# Reading a nanobody interface through its side chains

The target is an HTH cro/C1-type domain-containing protein from Acholeplasmataceae.

Target sequence: MTILRLKEYRESLKISQRELANLLEITQAHYWKWEKGLSLPNAKQIVRLCEIFKCTPNDLFGFRGVHEVVGQMIDDAE

Starting nanobody, numbered sequentially along the chain: QVQLQESGGGLVQAGGSLRLSCAASGNTDNIVYMGWYRQAPGKERELVAGINALGIIRYADSVKGRFTISRDNAKNTVYLQMNSLKPEDTAVYYCAVTKILIGSPRVSEDYWGQGTQVTVSS

Backbone model:
Amino acid sequence: MTILRLKEYRESLKISQRELANLLEITQAHYWKWEKGLSLPNAKQIVRLCEIFKCTPNDLFGFRGVHEVVGQMIDDAE
Amino acid sequence: QVQLQESGGGLVQAGGSLRLSCAASGNTDNIVYMGWYRQAPGKERELVAGINALGIIRYADSVKGRFTISRDNAKNTVYLQMNSLKPEDTAVYYCAVTKILIGSPRVSEDYWGQGTQVTVSS
């Protein structure tokens, strides 16, 4: 199971796995494993992905903000 | 190459509204980011609002709740709706676009508009 929105970002930019892997200076096969959730980028590679996609690590992981989650739980409890 | 055409600036009274537009044309492939920056005289250029390829939006704290960025992907156009304008919003507003450079050691390249003056009178 993948927790990274890599495929979404790549497809929105209409670039191939090979092209993105080249930007990251890794093999296409290595990048493919990230998209399939078979391995994860290290912290340095996550920073580089965020620079490329103009996002934060939370955006890359698809995390909702803690404030949003807590606010939603409060609303439900009322 | 990307060409940016800005519009919508001008003079407005405090409390008023303006809507800026920036149309990107030319080679618009691989645009990862579109946004607005501003620079007042004697100050550094600062981010106002930006939107990335997945529609994730960022605002400067000073404009949250007053400004809204949006994008029309079909027209490659980004908009900035500026409401409740204050004299401190007076600046030259610049449209910016970032493209990913495929097959280049440089990862990306930024393109800038010429800027449009926004003046908010008290």
């Amino acid at each position: 199971m993948t927790i990274l929105r890599l495929k979404e970002y790549r497809e929105s930019l209409k670039i191939s796995q090979r092209e993105l892997a080249n930007l990251l200076e890794i093999t296409q096969a290595h990048y493919w494993k990230w998209e399939k959730g078979l391995s994860l980028p290290n912290a340095k590679q996550i920073v580089r992905l965020c620079e490329i996609f103009k996002c934060t690590p939370n955006d890359l992981f698809g995390f909702r903000g803690v404030h949003e989650v807590v606010g939603q739980m409060i609303d439900d409890a009322e | 190459q990307v060409q940016l055409q800005e519009s919508g600036g001008g003079l407005v009274q405090a409390g008023g509204s303006l809507r800026l537009s920036c149309a990107a044309s030319g080679n618009t492939d691989n645009i990862v980011y579109m946004g607005w920056y501003r620079q007042a005289p004697g100050k550094e250029r600062e981010l106002v609002a930006g939107i990335n390829a997945l529609g994730i939006i960022r605002y400067a704290d000073s404009v949250k709740g007053r400004f809204t960025i949006s994008r029309d992907n079909a027209k490659n156009t980004v908009y900035l709706q500026m409401n409740s304008l204050k004299p401190e919003d007076t600046a030259v507003y610049y449209c910016a676009v970032t493209k990913i450079l495929i097959g280049s050691p440089r990862v990306s390249e930024d393109y800038w508009g010429q800027g449009t003056q926004v003046t908010v009178s008290s």

All structures and binding effects here are computed predictions, not experimental findings.

## Round 1

Is the binder improved by Y33N, L54N, I100L and L101Q together? It appears not; predicted binding worsens. The starting design rests Tyr33 on target Lys54, Leu54 on target Glu8 and Tyr9, and Ile100 on target Ile52, while its Leu101 grazes target Leu23. The variant has no reliable pose. Losing nonpolar surface may hurt, but no single replacement can be blamed.

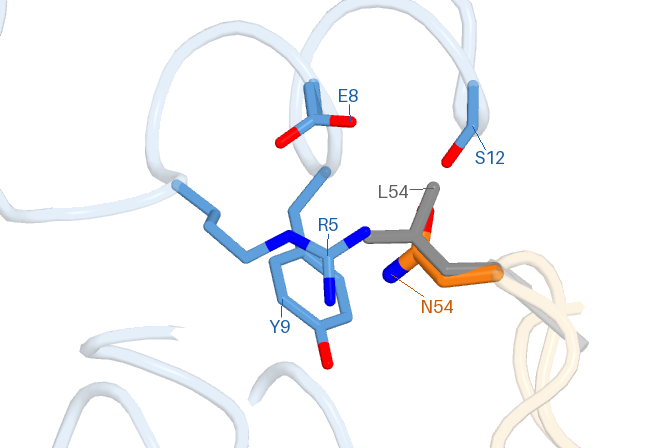
L54N, overlaid on the earlier pose near target Arg5, Glu8, Tyr9 and Ser12, with the old side chain gray, the new orange and target residues blue. The close-ups each come from a single predicted structure, whose polar contacts are dashed; some don't hold up in repeat predictions, and the text doesn't count them.

## Round 2

Would you expect Y33F to make the binder stick better? Yes, it improves predicted binding, and the variant becomes the incumbent, the best design so far. Both rings lie against target Lys54 from the binder's CDR1 loop. Only a hydroxyl is removed, and the unchanged contact does not explain the gain.

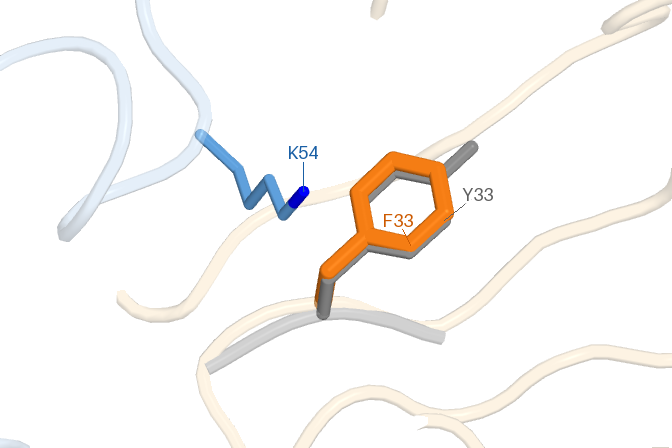
Y33F beside target Lys54.

## Round 3

How does the N30Q variant bind compared with the incumbent? It is predicted to bind more tightly and is carried forward. Binder Asn30 only brushes target Leu13, Lys14 and Ile15. Glutamine, one carbon longer, hydrogen-bonds to the Leu13 backbone and packs against Ile15, suggesting that reach matters. Binder Asn52 also gains a hydrogen bond to the target's Phe53 backbone, and binder Val107 meets target Leu23.

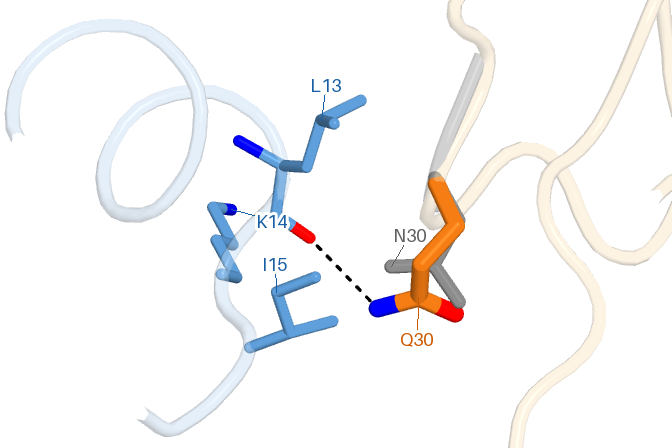
N30Q with target Leu13, Lys14 and Ile15.

## Round 4

Does V32I enhance binding? No, it reduces modelled binding. Binder Val32 touches target Leu13, Phe53 and Lys54, whereas isoleucine misses Phe53. The binder also loses Gln30's hydrogen bond and Phe33's packing, so the extra carbon may unsettle CDR1 in this setting.

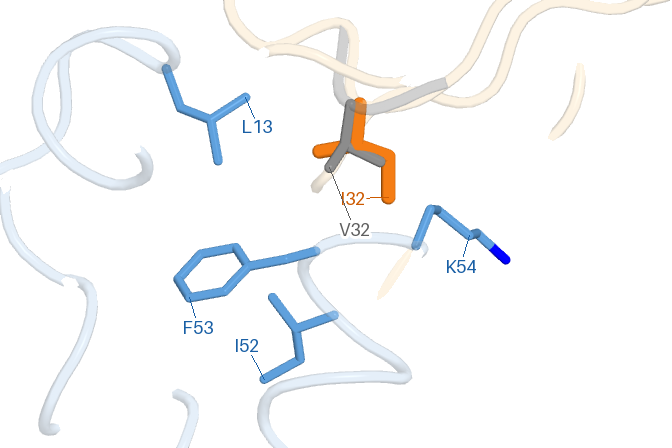
V32I among target Leu13, Ile52, Phe53 and Lys54.

## Round 5

What do Q30G, R58K, I102R and D110E do to affinity? Predicted affinity decreases sharply, and no dependable pose emerges. The replacements remove the binder's Gln30 amide, alter its Arg58, which forms a salt bridge with target Asp59, and put a charge where its Ile102 meets target Ile15 and Glu19. Binder Asp110 has no stable contact to lose. Their separate effects are unknown.

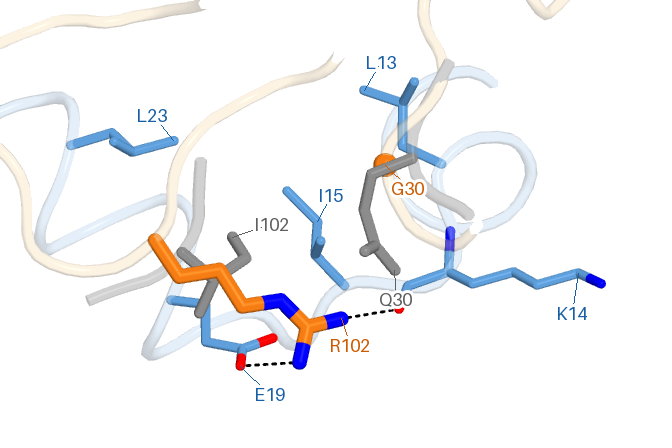
I102R and Q30G near target Leu13, Lys14, Ile15, Glu19 and Leu23.

## Round 6

Does binding rise after D29S, Q30N, F33D and R58K? No, it is predicted to fall steeply, with no trustworthy pose. Binder Asp29 has no lasting contact here, but the other replacements undo Round 3, trade the ring on target Lys54 for an acid, and alter the partner of target Asp59. Offering lysine an opposite charge does not rescue this combination.

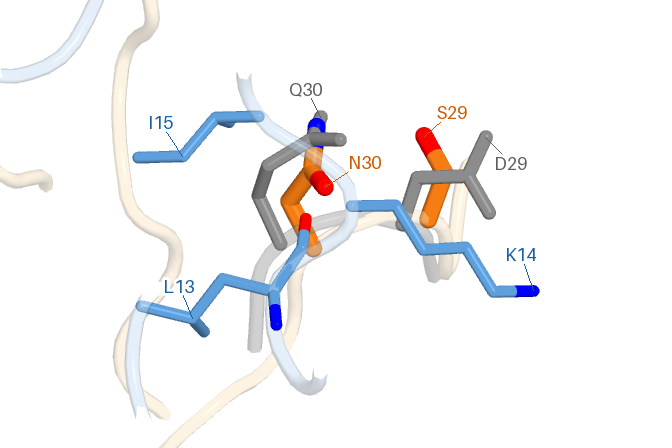
Q30N and D29S, overlaid on the earlier pose near target Leu13, Lys14 and Ile15.

## Round 7

Is the binder improved by N52L? It appears not; predicted binding worsens greatly, and the pose becomes uncertain. Binder Asn52, in CDR2, hydrogen-bonds to target Tyr9 and the Phe53 backbone while touching target Lys54. Leucine is similar in size but its side chain cannot form those bonds, which probably explains the loss.

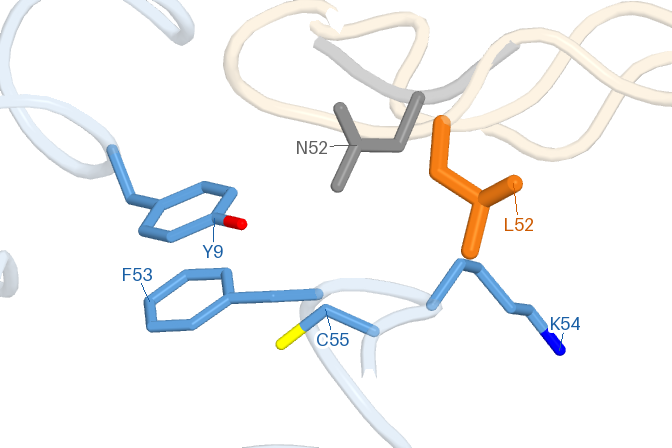
N52L, overlaid on the earlier pose near target Tyr9, Phe53, Lys54 and Cys55.

## Round 8

Would N52H give a better grip on the target? No, it makes predicted binding worse. The binder adopts a different pose, with His52 against target Leu13 and Ile15 and asparagine's hydrogen bonds gone. Histidine can hydrogen-bond too, so the site seems to need the amide's geometry as well as polarity.

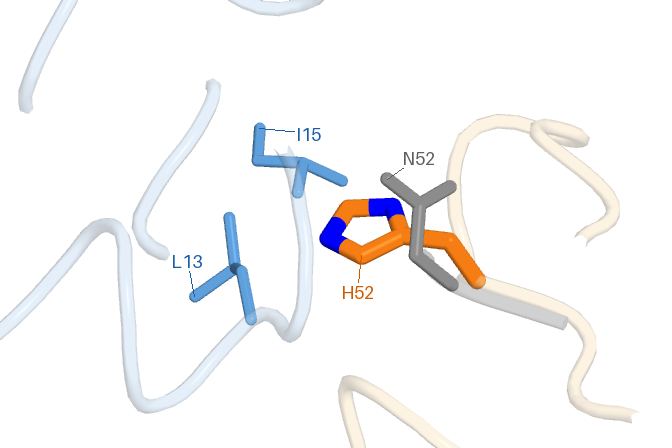
N52H near target Leu13 and Ile15, with the old binder overlaid on the new pose.

## Round 9

How does the I102Y variant compare with the incumbent? It is predicted to bind far more weakly and has no convincing pose. Binder Ile102, in CDR3, lies against target Ile15 and Glu19. A long, rigid ring may fit poorly where a compact branched chain sits.

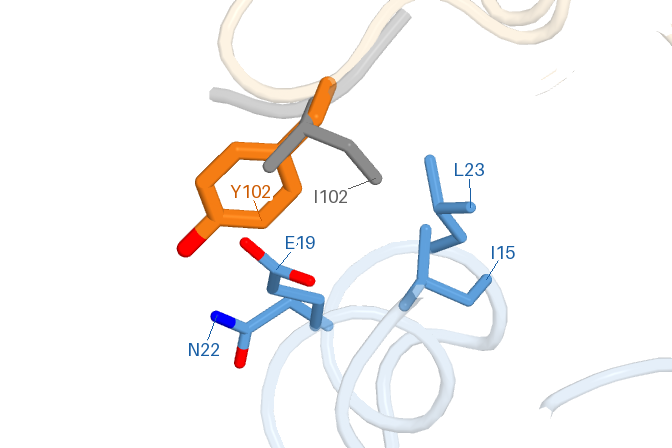
I102Y near target Ile15, Glu19, Asn22 and Leu23.

## Round 10

Does L54F enhance binding? No, it reduces computed binding. Binder Leu54 covers Glu8 and Tyr9 on a target helix; phenylalanine leaves Glu8 and spreads over target Tyr9, Ser12, Leu13 and Phe53. Binder Ile100 gains target Ile15, but binder Asn52 loses its bond to Tyr9 and binder Val107 leaves target Leu23. The wider packing apparently fails to repay those losses.

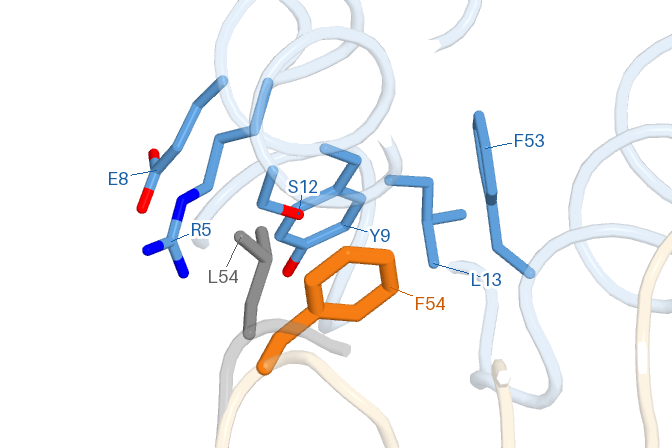
L54F with target Arg5, Glu8, Tyr9, Ser12, Leu13 and Phe53.

## Round 11

How do L54S, I56F, R58N and I102V affect affinity? Predicted affinity drops heavily, leaving no reliable pose. The binder's side chains on target Glu8 and Tyr9 and on target Ile15 and Glu19 both shrink. Beside target Asp59, binder Ile56 becomes bulkier and binder Arg58 loses its charge. Any of these could contribute.

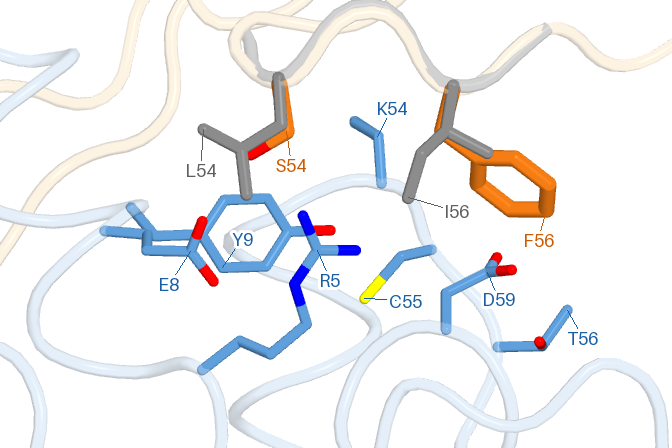
L54S and I56F, overlaid on the earlier pose near target Arg5, Glu8, Tyr9, Lys54, Cys55, Thr56 and Asp59.

## Round 12

Does binding rise after A53I? Yes, it is predicted to rise, and this variant becomes the incumbent. Binder Ala53 touches target Leu13 and hydrogen-bonds through its backbone to target Ser12. Isoleucine gives up that bond but packs along target Tyr9, Ser12 and Leu13, while binder Ile100 also reaches Leu13. The larger nonpolar chain probably fills spare room against the helix.

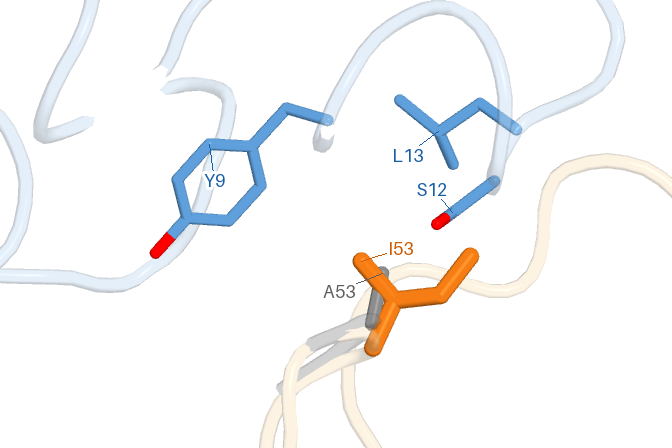
A53I with target Tyr9, Ser12 and Leu13.

## Round 13

Is the binder improved by Q30G, I31L, I102R and D110E? It appears not; predicted binding worsens greatly. Binder Gly30 loses glutamine's hydrogen bond and its packing on target Ile15. Binder Arg102 keeps target Ile15 and Glu19 and bonds to the target's Lys14 backbone. Binder position 31 still grazes target Leu13, and binder Glu110 skims target Lys54. Losing Gln30 is a plausible cause, though it is not isolated.

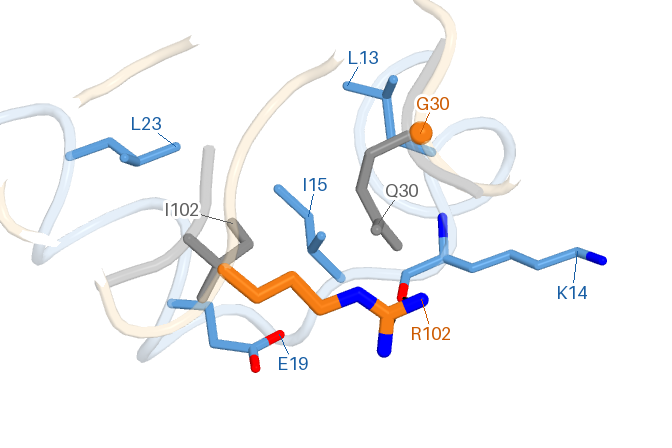
I102R and Q30G beside target Leu13, Lys14, Ile15, Glu19 and Leu23.

## Round 14

Would you expect I102G to help the binder hold on? No, it makes predicted binding much worse. Glycine loses isoleucine's contacts with target Ile15 and Glu19, and the binder takes another pose. Together with Round 9, this suggests that the position needs a side chain of suitable size and shape.

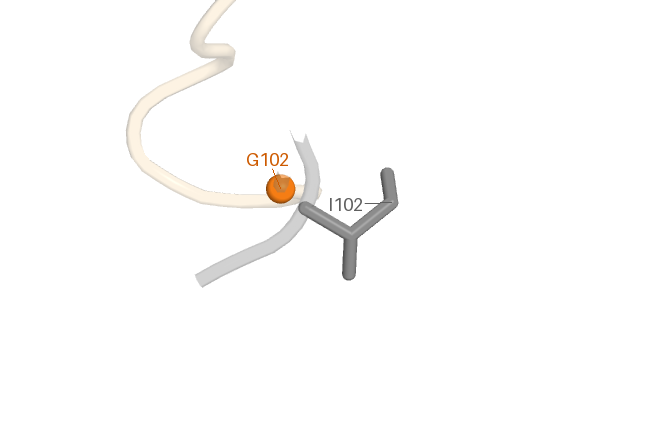
I102G, with the old binder overlaid on the new pose and no target residue close enough to draw.

## Round 15

How does the F33Y variant bind relative to the incumbent? It is predicted to bind about as well, so Phe33 stays. The pose shifts, and binder Tyr33 has no steady hold on target Lys54. Phenylalanine's advantage in Round 2 thus seems to depend on the surrounding design.

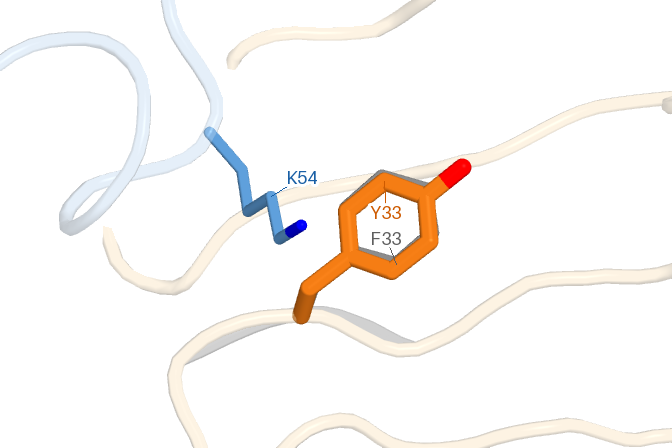
F33Y near target Lys54.

## Round 16

Do I31A, V32I, R58K and P105R enhance binding? Yes, they enhance predicted binding, and all are carried forward. Binder Ile32 keeps valine's contacts with target Leu13 and Phe53 and adds Tyr9. Binder Ala31 gives up a faint touch on Leu13. Binder Arg58 no longer has a stable partner, and its lysine replacement only brushes target Lys54; binder position 105 stays out of contact.

Binder Thr98 and Ile100 lose target Lys54 and Ile52, respectively. V32I hurts in Round 4, so any benefit here may rely on Ile53 or the accompanying replacements, and none earns sole credit.

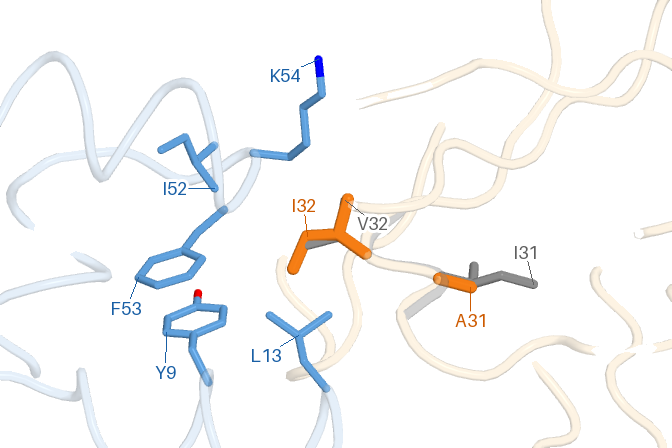
V32I and I31A near target Tyr9, Leu13, Ile52, Phe53 and Lys54.

## Round 17

What does Q30M do to affinity? It has no discernible predicted effect, and the incumbent stays. Binder Met30 keeps target Ile15 but loses glutamine's bond and packing with target Leu13, while binder Asp29 loses a salt bridge to target Lys14. Methionine's nonpolar length may compensate, so the hydrogen bond appears dispensable here.

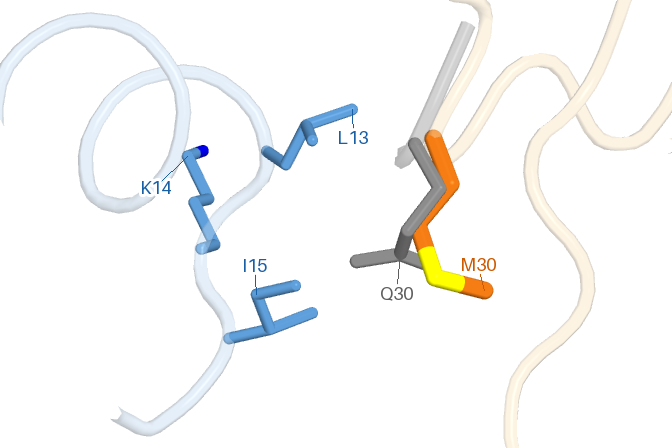
Q30M with target Leu13, Lys14 and Ile15.

## What the target wants

The best design comes from Round 16 and carries N30Q, I31A, V32I, Y33F, A53I, R58K and P105R. It is predicted to bind far better than the start, with moderate confidence in its interface.

Final sequence: QVQLQESGGGLVQAGGSLRLSCAASGNTDQAIFMGWYRQAPGKERELVAGINILGIIKYADSVKGRFTISRDNAKNTVYLQMNSLKPEDTAVYYCAVTKILIGSRRVSEDYWGQGTQVTVSS

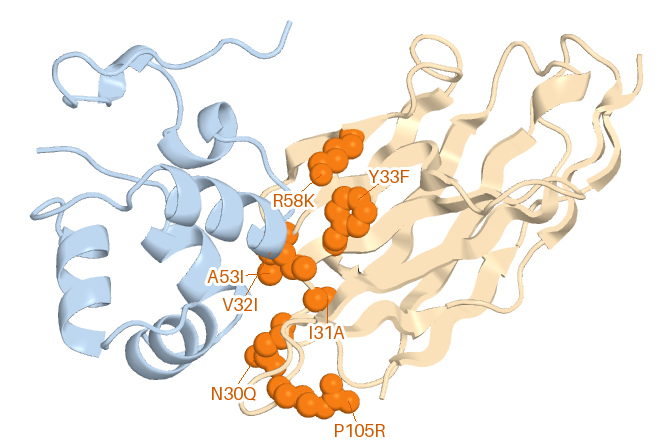
The whole final complex, with the target pale blue, the binder pale orange and side chains that differ from the start as orange spheres.

The predictions favor aliphatic side chains on the target's Tyr9 and Leu13 patch, supplied by binder Ile53, Leu54 and Ile100, with valine or isoleucine at 32 depending on context. They favor asparagine at binder position 52, bonding to target Tyr9 and the Phe53 and Lys54 backbones. Target Ile15 suits a long glutamine or methionine at binder position 30 and an isoleucine at 102.

Around this center, the model places binder Phe33 on target Lys54, Asp29 on target Lys14, Ile56 on target Asp59, and Val107 on target Leu23 and Ile52, though several of these are never tested alone. The predictions argue against leucine or histidine at binder position 52, phenylalanine at 54, and tyrosine or glycine at 102. They favor added bulk only where it leaves the neighboring hydrogen bonds of Asn52 intact.